The binder covers a largely helical surface of G2/mitotic-specific cyclin C13-1 from lamiids, where nonpolar patches lie among charged side chains and short loops. All structures and binding effects here are model predictions, and experiments might show something different.

The target: MEADVLKSLKFEMGNPTMKTFLRKLTQIAQEDYESTSEQLEFLGGYLAELSLLDYGCVKFLPSLVAASVIFLSRFTLRPQLHPWNSALQRHSGYRAADLKECVCILHDLQTSRRGSALVAVREKYKQQKFKCVSTLSTPSEVPESFFEDIKDH

The starting design, an 85-residue minibinder with three helices: DEEELIIYRYAARLMVLADLFEFVLSKKEDSDDDDDDDDEAEEIMEDLFDALEEFIENLKNYSSEEMKRLKKIAEELLEYYRKLQ

Co-folded model of the target and the binder:
Amino acid sequence: MEADVLKSLKFEMGNPTMKTFLRKLTQIAQEDYESTSEQLEFLGGYLAELSLLDYGCVKFLPSLVAASVIFLSRFTLRPQLHPWNSALQRHSGYRAADLKECVCILHDLQTSRRGSALVAVREKYKQQKFKCVSTLSTPSEVPESFFEDIKDH
Amino acid sequence: DEEELIIYRYAARLMVLADLFEFVLSKKEDSDDDDDDDDEAEEIMEDLFDALEEFIENLKNYSSEEMKRLKKIAEELLEYYRKLQ
């Protein structure tokens, strides 16, 4: 019965999803992050699931949420580096400034310790098969300069 | 379309909730009889039931056929997971 219900749900969702946009952007985002490419992929999945449980993210386009997930994932892995670049801007269609509101919501979800289904997501991504990415620490703030127009670097 | 995006968001949320139920149930099954692990898993299950009930309640505000169908699926999942407890 459970499998039949899940098949019905997937049939209703026959159109492109945030996962499709995320997969595309992840490949681009990994070029600069070779040693952490698996962590980037799993962290993207973790943050994407957090976003789907948050009612405040409903107003954003799936492509914008996917880009924001990539932004925050790269920031978490290398907080000293600007997480957005010209390739990501070109392929996503979003400037870093466009992502600020969504990234800030995601960052709050990532750093929040509220009891809810978010705890279940955190526990799921503590597993070694996801490289324990929910245990990664992230800075308490995203520098405002990271949301300004990017420069070629 | 904005309405289609809302439908996809709620559908994706329901899929995530269902996956989380399966994950937590699998952890309870693999428990090494540690009482602390059982208590933690039970708390997470209560949070998931609360989230699924909240999900169903939020869908009452929508009248489209797609949202009604999604609500019915969510109610079936709630009943299914309650029987497993």
């Amino acid at each position: 019965m459970e499998a039949d219900v899940l098949k019905s749900l997937k049939f209703e969702m026959g159109n492109p999803t945030m996962k499709t946009f995320l997969r595309k952007l992840t490949q681009i985002a990994q070029e600069d992050y070779e040693s952490t490419s698996e962590q980037l992929e799993f962290l993207g999945g973790y943050l994407a699931e957090l976003s789907l449980l948050d009612y405040g993210c409903v107003k954003f386009l799936p492509s914008l949420v996917a880009a924001s997930v990539i932004f925050l994932s790269r920031f978490t892995l290398r907080p000293q580096l600007h997480p957005w670049n010209s390739a990501l801007q070109r392929h996503s269609g979003y400037r870093a400034a466009d992502l600020k509101e969504c990234v800030c919501i995601l960052h709050d979800l990532q750093t929040s310790r509220r009891g809810s289904a978010l705890v279940a997501v955190r526990e799921k991504y503590k597993q070694q098969k996801f490289k324990c990415v929910s245990t990664l620490s992230t800075p308490s703030e995203v520098p405002e300069s990271f949301f300004e127009d990017i420069k070629d670097h | 379309d904005e309405e289609e995006l809302i439908i996809y968001r709620y559908a994706a949320r329901l899929m995530v909730l269902a996956d989380l139920f399966e994950f937590v149930l699998s952890k309870k099954e693999d428990s090494d009889d540690d009482d602390d692990d059982d208590d933690e898993a039970e708390e997470i299950m209560e949070d998931l039931f609360d989230a699924l009930e909240e999900f169903i309640e939020n869908l009452k505000n929508y009248s489209s056929e797609e949202m009604k169908r999604l609500k019915k699926i969510a109610e079936e999942l709630l009943e299914y997971y309650r029987k497993l407890q």

Mutations are always in the binder. Each mutant is compared with the parent sequence, the best design so far.

Is R9M/E40F predicted to gain or lose affinity? Neither; it stays about the same. In helix 1, M9 gives up arginine's hydrogen bond to the target's F60 backbone and trades contact with V58 for L52. In helix 2, F40 removes a like-charge pairing with target E123 and packs against it and V119. The parent sequence stays.

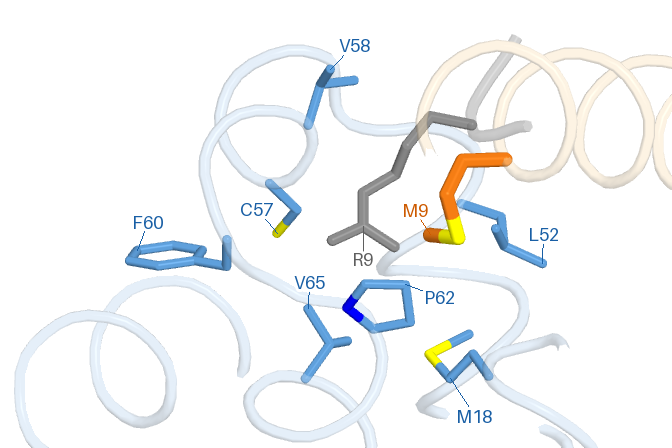
R9M near target L52, V58, F60 and P62, with the old side chain gray, the new one orange and target residues blue. Here and below, any dashes link polar atoms that lie close in one sampled model; the text goes by what most predictions agree on, which may be fewer bonds.

Gain, loss or no change from R9P/L14F/F23Y? A predicted loss, so the mutant is dropped. F14 adds target L6, and Y23 keeps phenylalanine's partners. P9, however, only grazes target L52, losing arginine's contacts. Proline lacks the backbone NH that a helix needs, making it the likeliest cause.

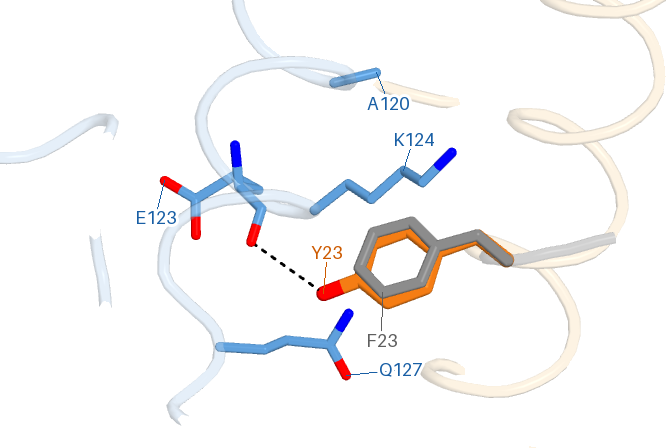
F23Y beside target E123, K124 and Q127.

If we swap in A11T/M15F/R69K, does the modelled hold change? Not really, and the parent sequence stays. T11 still meets target M13, F15 keeps only target K10, and K69 in helix 3 loses arginine's salt bridge to target E12. That bridge appears dispensable.

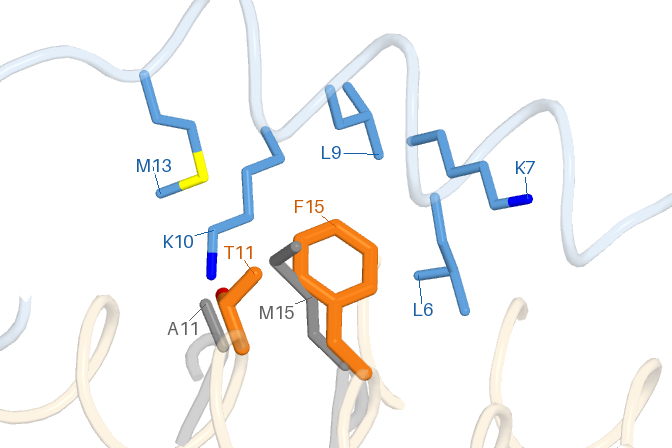
M15F and A11T near target L9, K10 and M13.

Is predicted binding increased, decreased or unchanged by L5N/R9M? Increased, and this becomes the parent sequence. N5 keeps leucine's contact with target P62, while M9 lies against target L52 and V58. Binder I6 and Y10 also reach V58, and Y8 reaches target M18. Methionine plausibly suits this nonpolar patch, but R9M made no difference alongside E40F, so neither mutation can take sole credit.

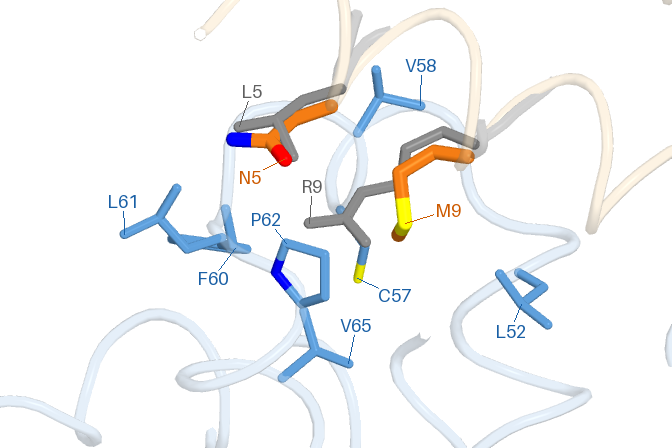
R9M and L5N near target L52, V58 and P62.

How does D47L/I73F affect predicted binding? Binding suffers, and the mutant is set aside. L47 in helix 2 leaves target S116 and only brushes A117, while F73 in helix 3 presses on target S8. Binder Y8 shifts to target N15, losing T17 and its backbone hydrogen bond to M18. That rearrangement may outweigh the new packing.

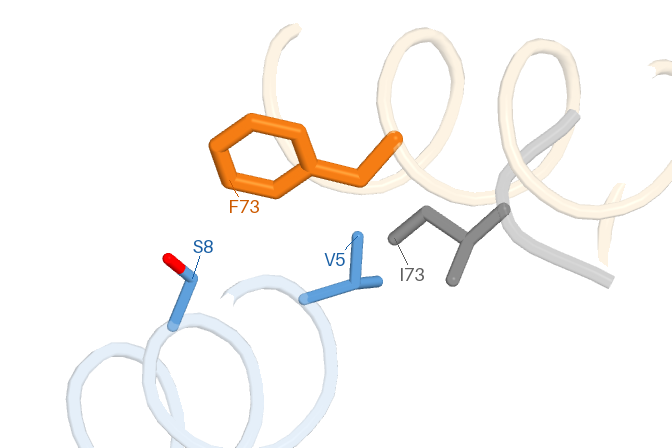
I73F beside target V5 and S8.

Is A11S/I44L predicted to bind more strongly or more weakly? More strongly, and both mutations carry forward. S11 rests on target M13, which alanine only skimmed. L44 meets target V119 and A120, as isoleucine did. Leucine generally favors helices more, but the contacts do not explain the gain.

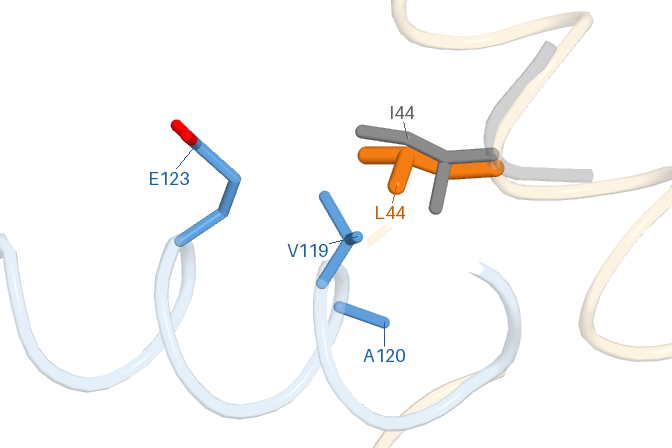
I44L near target V119, A120 and E123.

Does N58R/K83S gain or lose computed affinity? Neither, so the parent sequence stands. R58 in helix 2 lies against target Y55 just as asparagine did, and position 83 has no lasting target contact with either side chain.

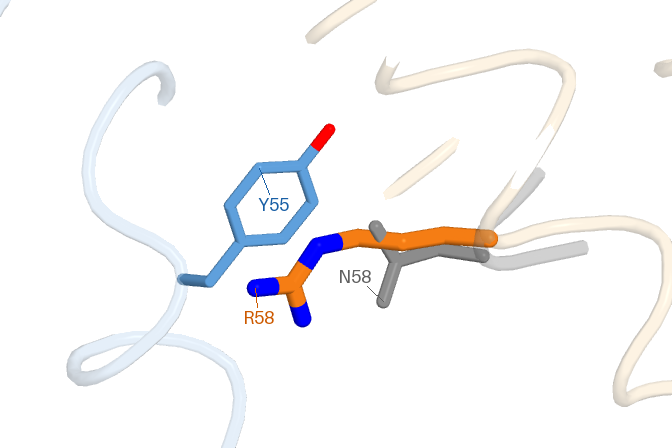
N58R beside target Y55.

Gain, loss or no change from Y10D/M15S/L20V? A large predicted loss, and nothing is kept. All three shrink side chains on helix 1. D10 leaves target Y55 and V58, S15 retains only glancing contact with target L9 and M13, and V20 keeps target A120 and V121 but misses K124. Lost nonpolar packing probably explains the drop.

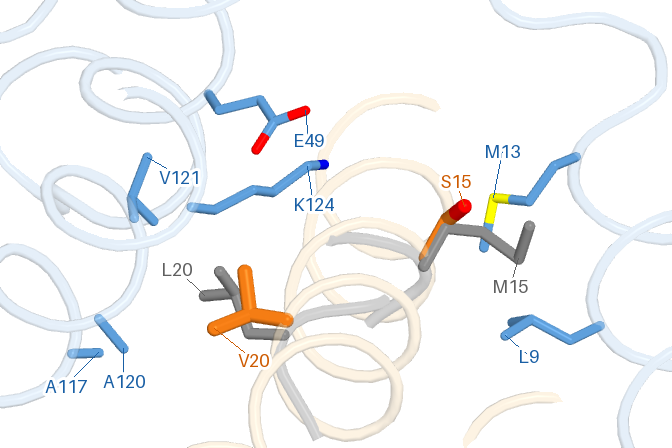
L20V and M15S near target L9, M13, A120, V121 and K124.

With N5T/V16I/L20V swapped in, is the predicted hold any different? Yes, it is far weaker, and the parent sequence stays. T5 and I16 keep their predecessors' partners, while V20 again misses target K124. L20V is shared by both large losses, which suggests that leucine's reach matters, though it is never tested alone.

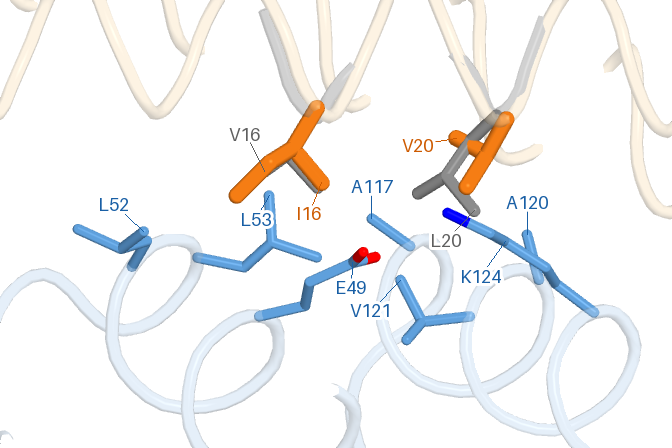
L20V and V16I near target E49, L52, L53, A120 and K124.

How would you classify the predicted effect of Y10L/Y80F? Binding is about unchanged, so neither is kept. L10 holds target Y55 but loses V58, and F80 in helix 3 moves from target E2 to M1 and A3. Position 10 apparently manages without an aromatic ring.

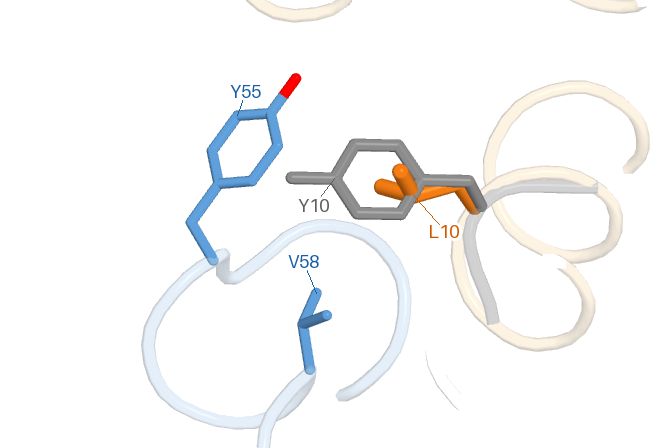
Y10L near target Y55 and V58.

How does A12L/R13M/N58R affect predicted binding? Binding improves, giving a new parent sequence. Alanine at position 12 touched only target L52, whereas leucine also reaches target M13, P16 and M18. Binder M13 gives up arginine's hydrogen bonds but still packs on target L52, L53 and Y55, and R58 stays on Y55. Filling the nonpolar space around position 12 is a plausible source of the gain.

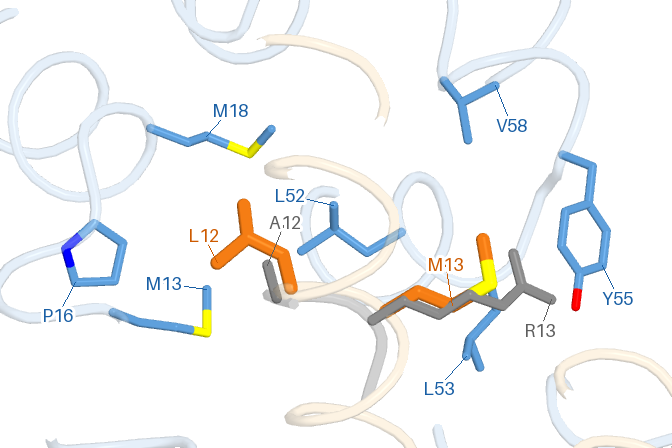
R13M and A12L among target M13, P16, M18, L52, L53 and Y55.

Is E40F/E43F predicted to bind more strongly or more weakly? It appears comparable and is not adopted. Both helix 2 rings reach target V119, and the like-charge pairing with target E123 disappears, but binder Y8 and D47 lose contacts. Again, phenylalanine at 40 brings no evident net benefit.

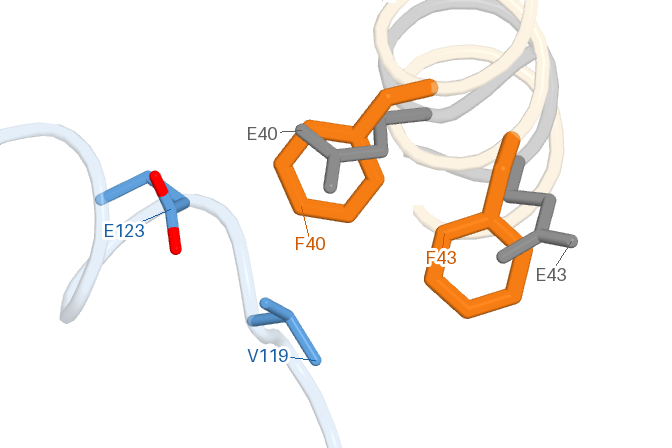
E40F and E43F beside target V119 and E123.

Does E4A/D35E gain or lose modelled affinity? Neither, and the parent sequence remains. These positions make no steady contact with the target before or after mutation.

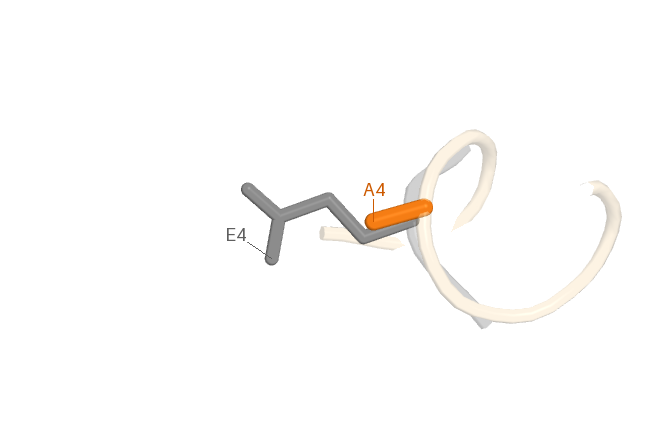
E4A, with no target residue close enough to be drawn.

Gain, loss or no change from L12I/E76Q? A predicted loss, so the mutant is discarded. I12 retains target L52 but loses M13, P16 and M18, while Q76 in helix 3 loosens contact with target V5. Isoleucine branches closer to the backbone than leucine, so shape probably matters at 12, though E76Q may contribute.

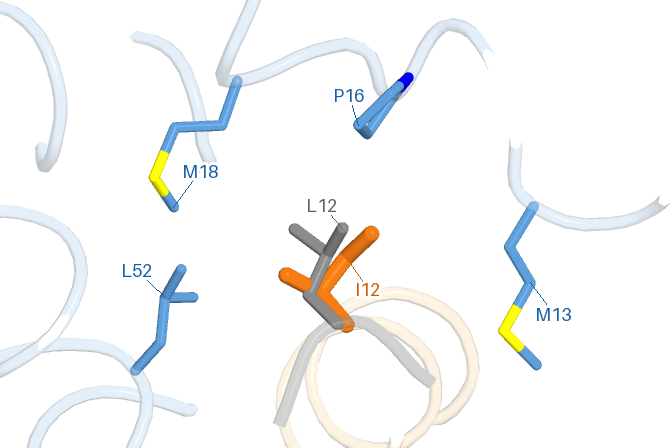
L12I near target M13, P16, M18 and L52.

If we swap in M15E/E43F/D47E, does the computed hold change? Not really, so the parent sequence stands. E15 only grazes methionine's former partners, but F43 reaches target V119, and the longer E47 hydrogen-bonds to the target's V119 and A120 backbone. Gains and losses may cancel.

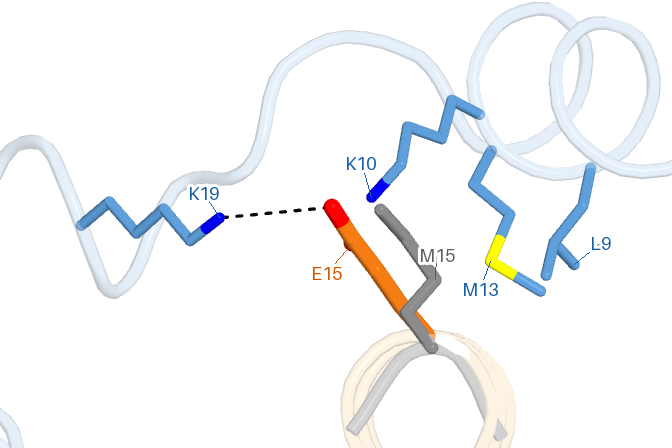
M15E near target L9, K10, M13 and K19.

Is predicted binding increased, decreased or unchanged by M13L/D47Y/F55M? About unchanged, and the mutant is not kept. L13 preserves methionine's packing on target L52, L53 and Y55. Y47 adds target G115 to S116, while M55 loses a backbone hydrogen bond to target Y55. Either nonpolar side chain seems to serve at 13.

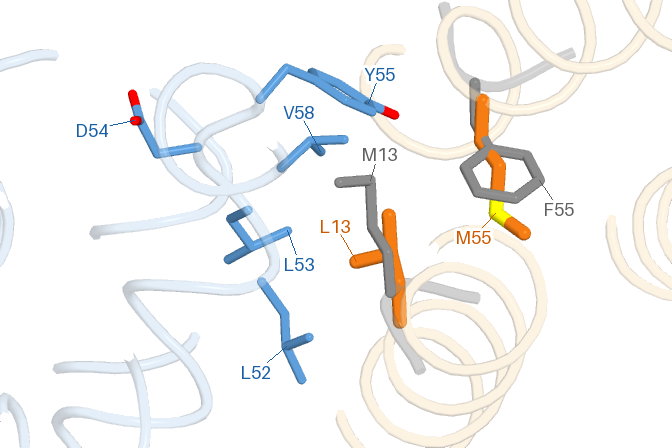
M13L and F55M near target L52, L53 and Y55.

The best design carries L5N/R9M/A11S/A12L/R13M/I44L/N58R. It has a confidently modelled interface and is predicted to bind far better than the start.

Its sequence: DEEENIIYMYSLMLMVLADLFEFVLSKKEDSDDDDDDDDEAEELMEDLFDALEEFIERLKNYSSEEMKRLKKIAEELLEYYRKLQ

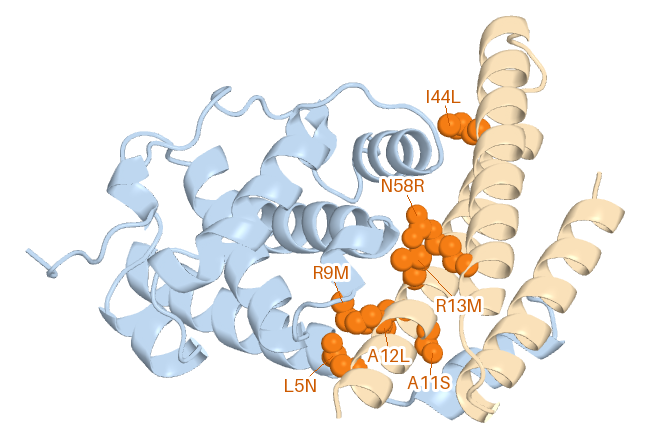
The final complex, with the target pale blue, the binder pale orange and side chains that differ from the start as orange spheres.

For this target, the predictions favor a well-packed, mostly nonpolar face on binder helix 1. Leucine at 12 spans target M13, P16, M18 and L52, and leucine at 20 reaches target A120, V121 and K124. Methionine at 9 and methionine or leucine at 13 suit the target surface from L52 to V58, with tyrosine or leucine at 10 against Y55. Binder Y8 and N5 add hydrogen bonds to the target backbone, S11 rests on target M13, and L44 in helix 2 covers target V119 and A120.

Extra aromatic rings at 40, 43 and 47 bring no predicted net gain. The changes to avoid, all inferred from combined mutations, are proline within helix 1, isoleucine at 12, valine at 20, the D47L/I73F pair, and shrinking several helix 1 contact residues at once.